# Nanobody mutants against flagellar protein FlbD

Target, FlbD from Candidatus Desantisbacteria: MVKVTRLNNSEFYINPHQIESIQATPDTIIALINGQKYIVKETVDELLGLIIKYRRTVAPTCLPPGNDVD

Starting nanobody, numbered sequentially rather than by an antibody scheme: QVQLQESGGGLVMTGGSLRLSCAVSGRTSSPATFAWFRQAPGKEREFVSGMSDALGDTYSADSVKDRFTISRDKTKNTVYLQMNSLKPEDTAVYYCAAIDVFYIRLPRNERRYAYWGQGTQVTVSS

Co-folded model of the target and the binder:
Amino acid sequence: MVKVTRLNNSEFYINPHQIESIQATPDTIIALINGQKYIVKETVDELLGLIIKYRRTVAPTCLPPGNDVD
Amino acid sequence: QVQLQESGGGLVMTGGSLRLSCAVSGRTSSPATFAWFRQAPGKEREFVSGMSDALGDTYSADSVKDRFTISRDKTKNTVYLQMNSLKPEDTAVYYCAAIDVFYIRLPRNERRYAYWGQGTQVTVSS
């Protein structure tokens, strides 16, 4: 799960696996596979960074239990 | 606007290799999603391979999986398609396509892509 911030400063979680696309016009818009769209305060670069970090946490570099996960 | 120009096509023997190049140019363009499509004579244009530049994700059609690899050189602003173990059925005009949207799930439908090159012919002979 990735935490994002609405324009009114409320926060919510998005499942990165459900994201179809991200664009800025000029606000950042997250489009989900189901057609839902969210406007968020994070920039496209910030969102891509959060998604990359998420993927590294659950990707092939996962460590055994008892170690910190990257 | 983004402009795409393919090169590197030609005649190659079965089992051979070719690398296609797609030069990306434009005023302020920063396409985020790239793909290669191909069209054989008498067939519909089909997805070959695509990538999300920012995430490094790539996806290739099953028919070319493990033989074709898409990549990008940001310093040359060029997208490549490395084609190995070529077969006669790979004979087609190959098109480079792009769009400004960062797709996490790479679109395979050609209608999703906004910018297209002119195509380069690849012919694989026996």

All structures and binding outcomes here are computed predictions, not experimental measurements.

## CDR3 and CDR2

The first mutation, L106I, changes a CDR3 leucine that has no stable contact with the target. The mutant is predicted to bind about as well as the starting design, which remains the incumbent. Ile106 makes a backbone hydrogen bond with the target's Gly66, while the binder's Arg105 loses its backbone bond to the target's Glu20. The gain and the loss may simply cancel.

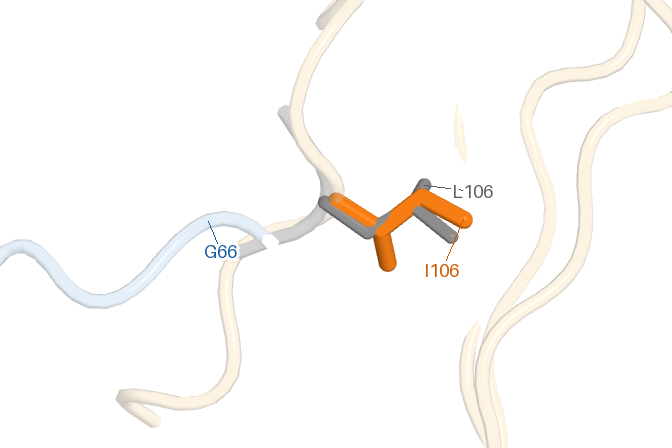
L106I near the target's Gly66, with the old side chain in gray, the new one in orange and target residues in blue. Dashes in these pictures mark polar contacts in a single prediction; a bond that most other predictions lack is treated as absent in the text.

The next mutant combines L55M, D57Q and Y103R. In CDR2, Leu55 packs against the target's helical Leu48 and Ile52, and Asp57 forms a salt bridge with its Arg55. In CDR3, Tyr103 lies on the target's strand at Glu20 and Ser21. With these mutations, the complex is predicted to form less readily, and no reliable pose emerges. Losing the acidic partner of the target's arginine could matter, but the three effects cannot be separated.

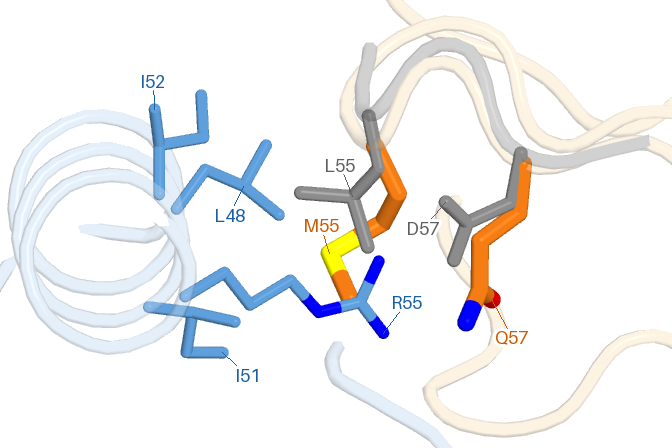
L55M and D57Q laid onto the incumbent's pose, beside the target's Leu48, Ile51, Ile52 and Arg55.

A54L, Y103H and R112P also come together. The binder's Ala54 rests on the target's Leu48, Tyr103 covers its Glu20 and Ser21, and Arg112 forms a salt bridge with that same glutamate. Predicted binding deteriorates, and the mutant has no dependable placement on the target. Proline cannot keep the salt bridge, histidine offers less surface than tyrosine, and leucine needs more room than alanine, so any of them could contribute.

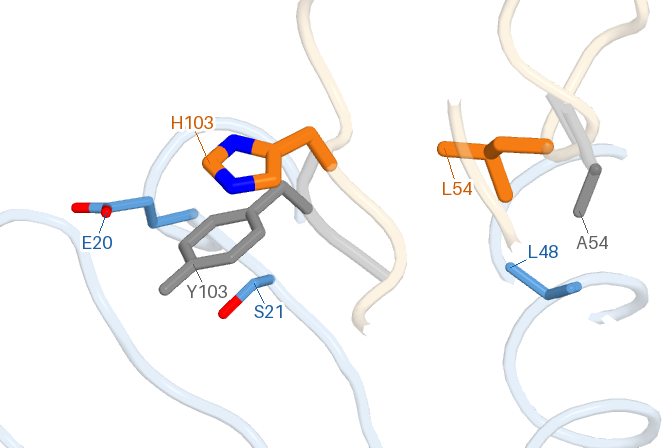
Y103H and A54L with the target's Glu20, Ser21 and Leu48.

F102W enlarges a CDR3 phenylalanine that bonds backbone to backbone with the target's Ile22 and packs against Ile22, Val44 and Leu48. All told, the mutant is predicted to bind more strongly, and it becomes the incumbent. Trp102 keeps those contacts and also reaches the target's Gln23, so the larger ring plausibly covers more of the surface between strand and helix. CDR2 adjusts too: Ala54 and Leu55 ease off the target's Leu48, and Leu55 picks up its Ile51 and Arg55.

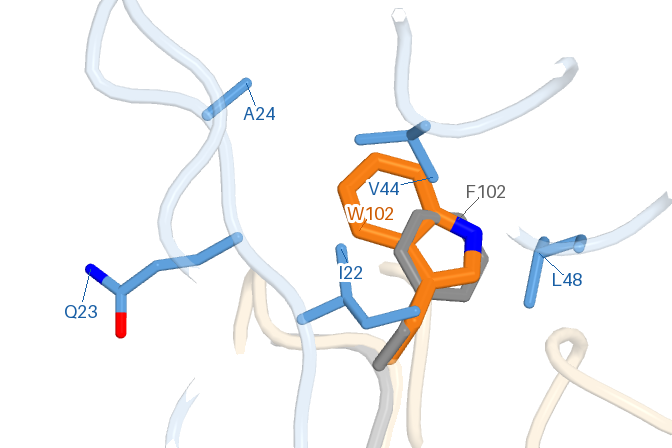
F102W among the target's Ile22, Gln23, Ala24, Val44 and Leu48.

## Around the target's C-terminal tail

Y59Q replaces a CDR2 tyrosine that only grazes the target's Asn67. The mutant is expected to bind worse than the incumbent. Gln59 finds no lasting contact and the pose shifts, with the binder's Ala54 and Leu55 returning to the target's Leu48 and Leu55 leaving its Ile51 and Arg55. The ring may help position CDR2 despite touching the target so lightly.

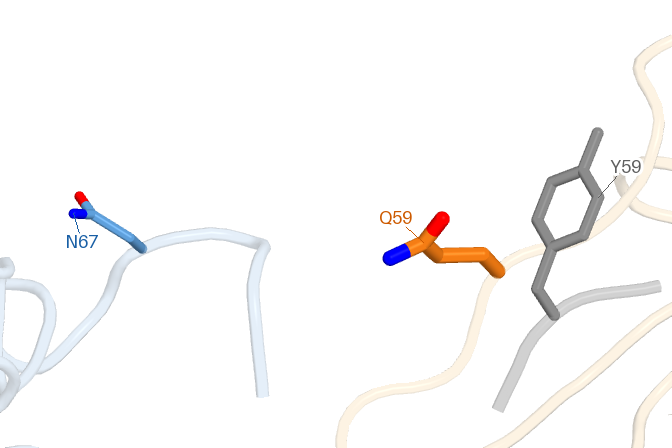
Y59Q beside the target's Asn67.

Y59N puts a shorter amide in place of the same tyrosine, at the edge of the target's Asn67. The modelled complex forms less readily. Asn59 makes no stable contact either. The binder's Ala54 regains the target's Leu48, and Leu55 loses its Ile51. Since both amides fall short, the tyrosine's bulk or aromatic ring is probably what counts.

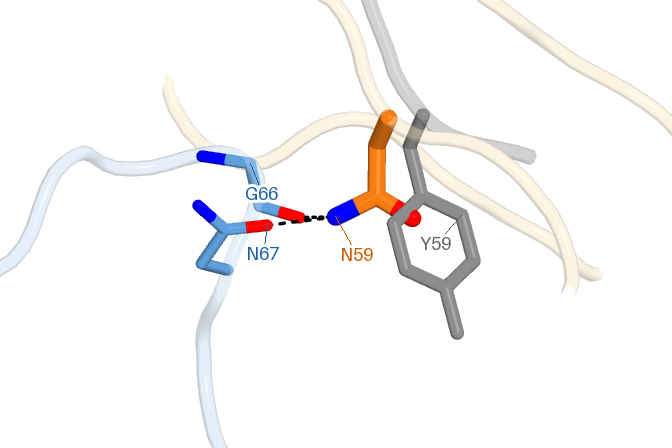
Y59N near the target's Gly66 and Asn67.

P107K changes a CDR3 proline that brushes the target's Asp68. Predicted binding deteriorates sharply. Lys107 gains a salt bridge with the target's Glu20, but the binder's Arg105 loses its backbone bond to that residue. Trp102 also leaves the target's Val44 and Leu55 its Ile51, while Ala54 settles on its Leu48. Proline restricts the backbone and probably holds CDR3 in a shape worth more than an extra charge pair.

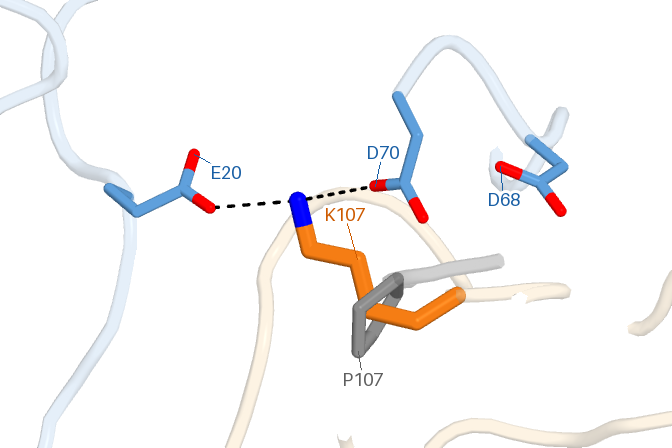
P107K with the target's Glu20, Asp68 and Asp70.

L106F alters a leucine that, in the incumbent, packs on the target's Gly66 and makes a backbone hydrogen bond with its Asp68. All told, this mutant is predicted to bind far more weakly, and no convincing pose is found. Isoleucine was tolerated here in the starting design, which suggests that the position accepts a branched aliphatic chain more easily than a rigid ring.

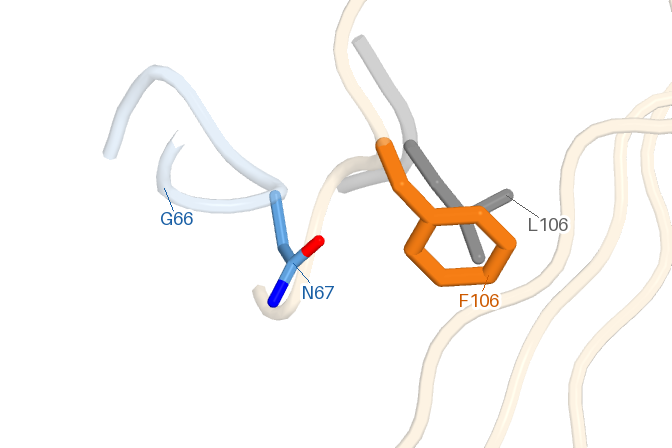
L106F beside the target's Gly66 and Asn67.

## The target's helix and the adjoining strand

A54L now appears alone, at a CDR2 alanine in marginal contact with the target's Leu48. The mutant is predicted to bind much worse and has no reliable pose. A light contact need not mean spare room: leucine probably crowds the helix or the binder's own loops. This mutation may also have contributed to the outcome of the earlier triple mutant that contained it.

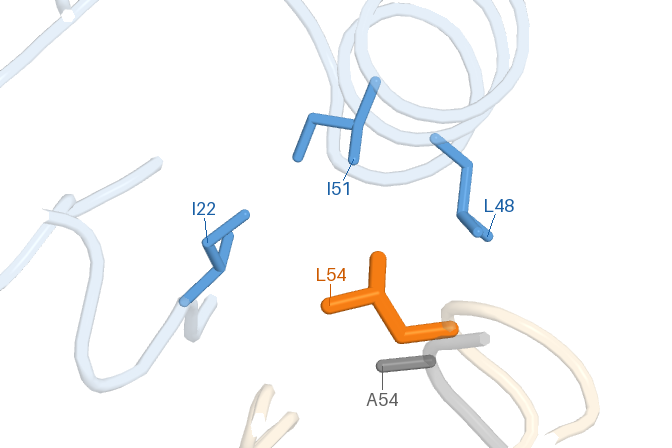
A54L with the target's Ile22, Leu48 and Ile51.

L55W enlarges the binder's leucine that lies against the target's Ile51, Ile52 and Arg55. With this mutation, the complex is predicted to form less readily. Trp55 keeps the target's Ile51 and Arg55, adds a hydrogen bond involving backbone with the latter, and trades Ile52 for Leu63. The binder's Tyr59 reaches the target's Pro65. In CDR3, however, Ile104 stops packing on the target's Glu20 and Arg105 loses its backbone bond there, so fitting the ring may disturb the strand pairing.

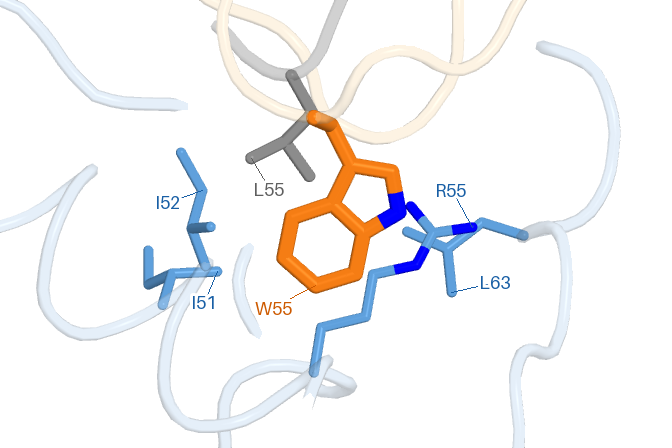
L55W against the target's Ile51, Ile52, Arg55 and Leu63.

I104L changes a CDR3 isoleucine that packs on the target's Ile19 and Glu20 and bonds to the Glu20 backbone. Predicted binding improves, and this mutant, which retains Trp102, becomes the incumbent. Leu104 keeps the backbone bond and the Ile19 contact, and exchanges packing on Glu20 for the target's Ile22 and Ile51. Leucine branches one carbon farther from the backbone, which seems to place its methyl groups among the hydrophobic residues of both strand and helix.

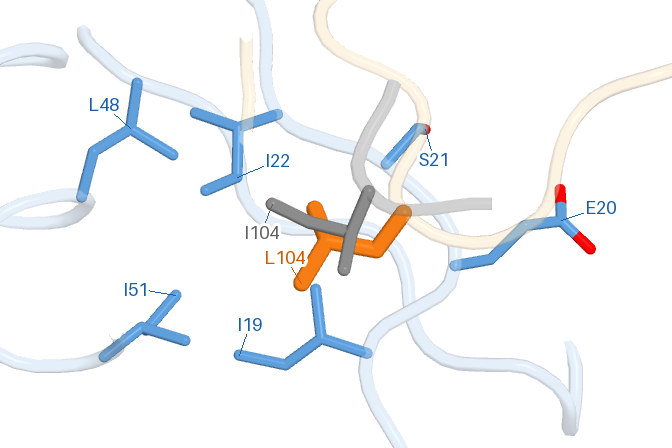
I104L among the target's Ile19, Glu20, Ser21, Ile22, Leu48 and Ile51.

L55Y tries another ring at the binder's Leu55, which still touches the target's Ile51, Ile52 and Arg55. All told, the mutant is expected to bind much more weakly. Tyr55 retains that packing and adds a hydrogen bond to the target's Arg55, so the contacts do not explain the drop. Together with tryptophan, it suggests that aromatic rings suit this position poorly.

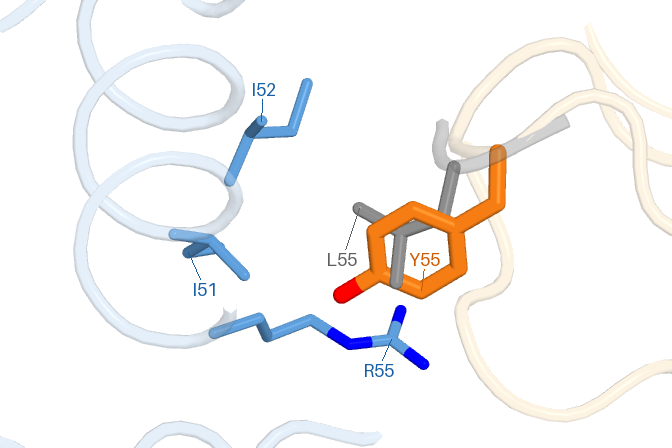
L55Y against the target's Ile51, Ile52 and Arg55.

L55I swaps the same leucine, with the same helical partners, for its isomer. The mutant is predicted to bind about equally well, and the incumbent stays. Ile55 leaves the helix for the target's Leu63, while the binder's Arg108 gains a salt bridge with the target's Asp68. These new contacts may offset the lost ones.

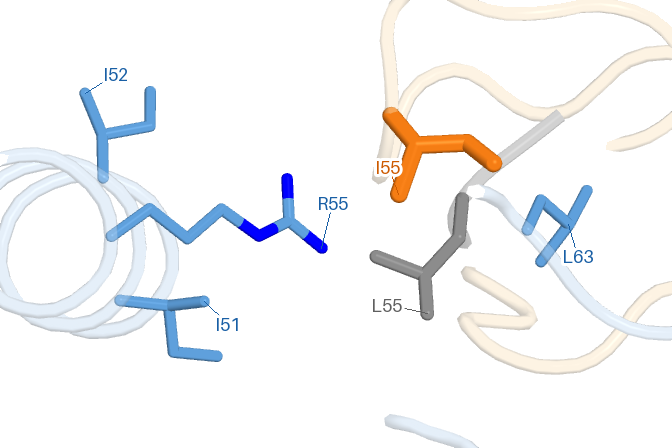
L55I with the target's Ile51, Ile52, Arg55 and Leu63.

## Across the three CDRs

A54S, R105E and R112K are made together. The binder's Ala54 skims the target's Leu48, Arg105 packs on its Ile33, and Arg112 pairs with its Glu20. The modelled complex forms far less readily, with no trustworthy pose. The charge reversal is chemically the most drastic mutation, but this mutant alone cannot assign the blame.

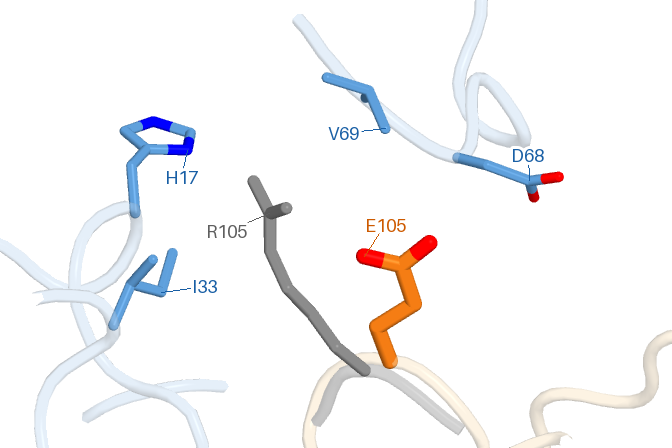
R105E, from the triple mutant, with the target's His17, Ile33, Asp68 and Val69.

P31A replaces a CDR1 proline that has no regular contact with the target. Predicted binding deteriorates greatly. Ala31 makes no stable contact either, so the interface offers no direct explanation. The proline may keep CDR1 in a shape that supports the neighbouring loops.

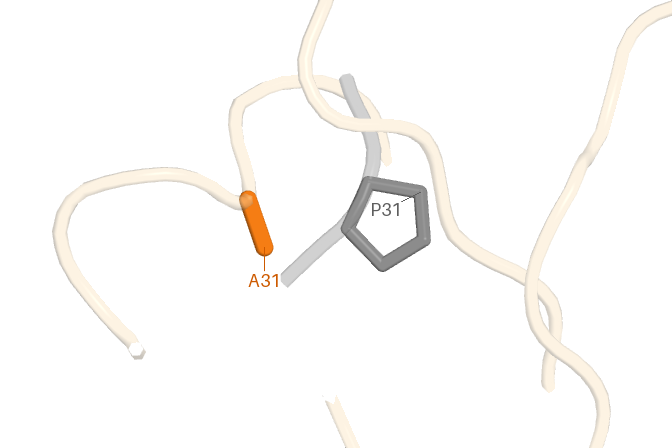
P31A, with no target residue close enough to be drawn.

R105E on its own reverses the charge of the CDR3 arginine that lies on the target's Ile33. All told, the mutant is predicted to bind far more weakly. Glu105 has no lasting partner, and the binder's Leu104 loses the target's Ile22. Glutamate is shorter than arginine and may be repelled by the target's acidic Glu20 and Asp68. This mutation could by itself account for the drop in the triple mutant, which leaves the effects of A54S and R112K unknown.

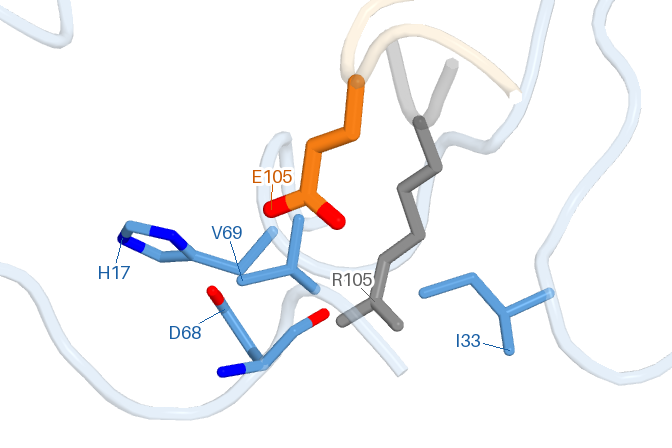
R105E alone, with the target's His17, Ile33, Asp68 and Val69.

The next mutant carries S52N, W102L and L106I. In the incumbent, neither Ser52 in CDR2 nor Leu106 holds a stable target contact. Trp102 bonds to the backbone of the target's Ile22 and packs on its Ile22, Gln23, Val44 and Leu48. The mutant is predicted to bind better and becomes the incumbent, keeping Leu104.

Asn52 has no steady partner, and Leu102 keeps the backbone bond but packs only on the target's Leu48. Ile106 packs on the target's Asn67 and bonds to its backbone. The binder's Ala54 and Leu55 return to the target's Leu48, and Arg105 reaches its Val69. A smaller residue at 102 may let CDR2 settle while CDR3 engages the tail. No single mutation can be credited, and L106I alone made little difference in the starting design.

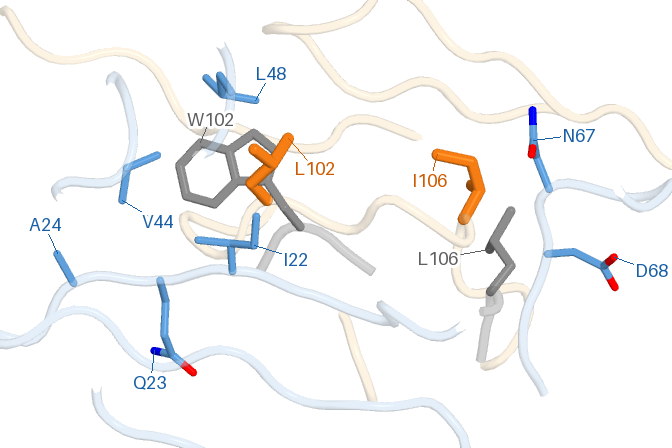
W102L and L106I with the target's Ile22, Gln23, Val44, Leu48, Asn67 and Asp68.

S29F puts a ring in place of a CDR1 serine with no stable target contact. With this mutation, the complex is predicted to form less readily. Phe29 finds no partner on the target, although the binder's Pro31 now packs on the target's Val44. The contacts do not account for the loss, which may reflect a change in the shape of CDR1.

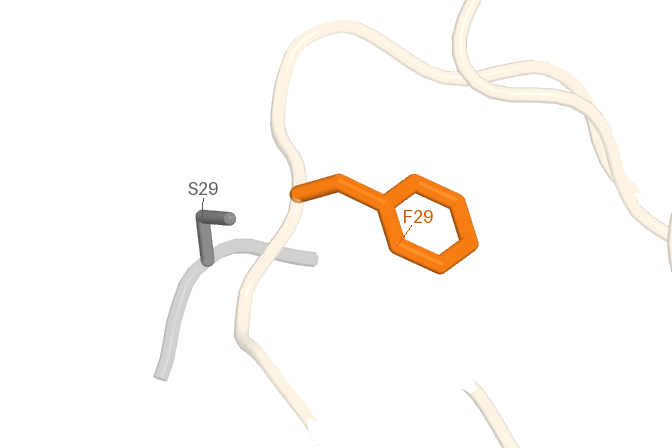
S29F, with no target residue near enough to be shown.

L55I, T58S and V101P are combined next. The binder's Leu55 packs on the target's Leu48 and Ile52, Thr58 lightly touches its Asn67, and Val101 rests on its Gln23. Predicted binding deteriorates sharply, and no credible pose remains. Proline could distort CDR3 just where it pairs with the target's strand. The cause is not isolated, however, and the earlier tolerance of L55I may not carry over to this incumbent.

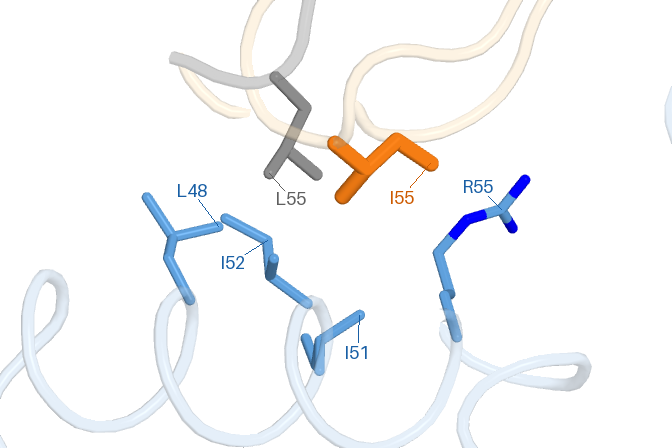
L55I with the target's Leu48, Ile51, Ile52 and Arg55.

## The resulting complex

The best design overall carries S52N, F102L, I104L and L106I relative to the start. It is predicted to bind far better than the starting nanobody, and its modelled interface is of moderate confidence.

Its sequence: QVQLQESGGGLVMTGGSLRLSCAVSGRTSSPATFAWFRQAPGKEREFVSGMNDALGDTYSADSVKDRFTISRDKTKNTVYLQMNSLKPEDTAVYYCAAIDVLYLRIPRNERRYAYWGQGTQVTVSS

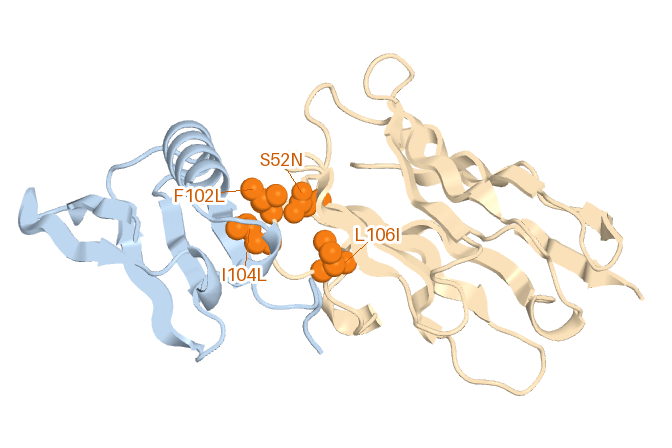
The whole complex, with the target in pale blue, the binder in pale orange and the side chains that differ from the start as orange spheres.

## What FlbD wants from a binder

The predictions favor a CDR3 that runs along the target's strand, with binder residues 102, 104 and 105 bonding to the backbone of Ile22 and Glu20. Val101 and Tyr103 pack on the same strand. Position 104 does better with leucine than isoleucine, apparently by reaching farther into the hydrophobic surface beside the target's Ile19. Position 102 suits a hydrophobic side chain against the target's Leu48: tryptophan improves on phenylalanine, and leucine serves in the company of Asn52 and Ile106.

At the target's helix, the predictions favor a small residue at binder position 54 and an aliphatic one at 55. Along its tail, they favor keeping Tyr59 and an aliphatic residue at 106, both of which meet the target's Asn67 in the best design. Arg105 is worth keeping for its reach to the target's Ile33 and Val69. The best design also pairs the binder's Asp57, Arg108 and Arg112 with the target's Arg55, Asp68 and Glu20, respectively, although none of these is mutated alone.

The predictions disfavor leucine at binder position 54, aromatic rings at 29, 55 and 106, amides at 59 and glutamate at 105. They also disfavor replacing Pro31 or Pro107, which hardly touch the target but probably shape the loops. A new hydrogen bond or salt bridge is not enough to improve predicted binding, especially when it comes at the cost of the backbone pairing with the target's Glu20.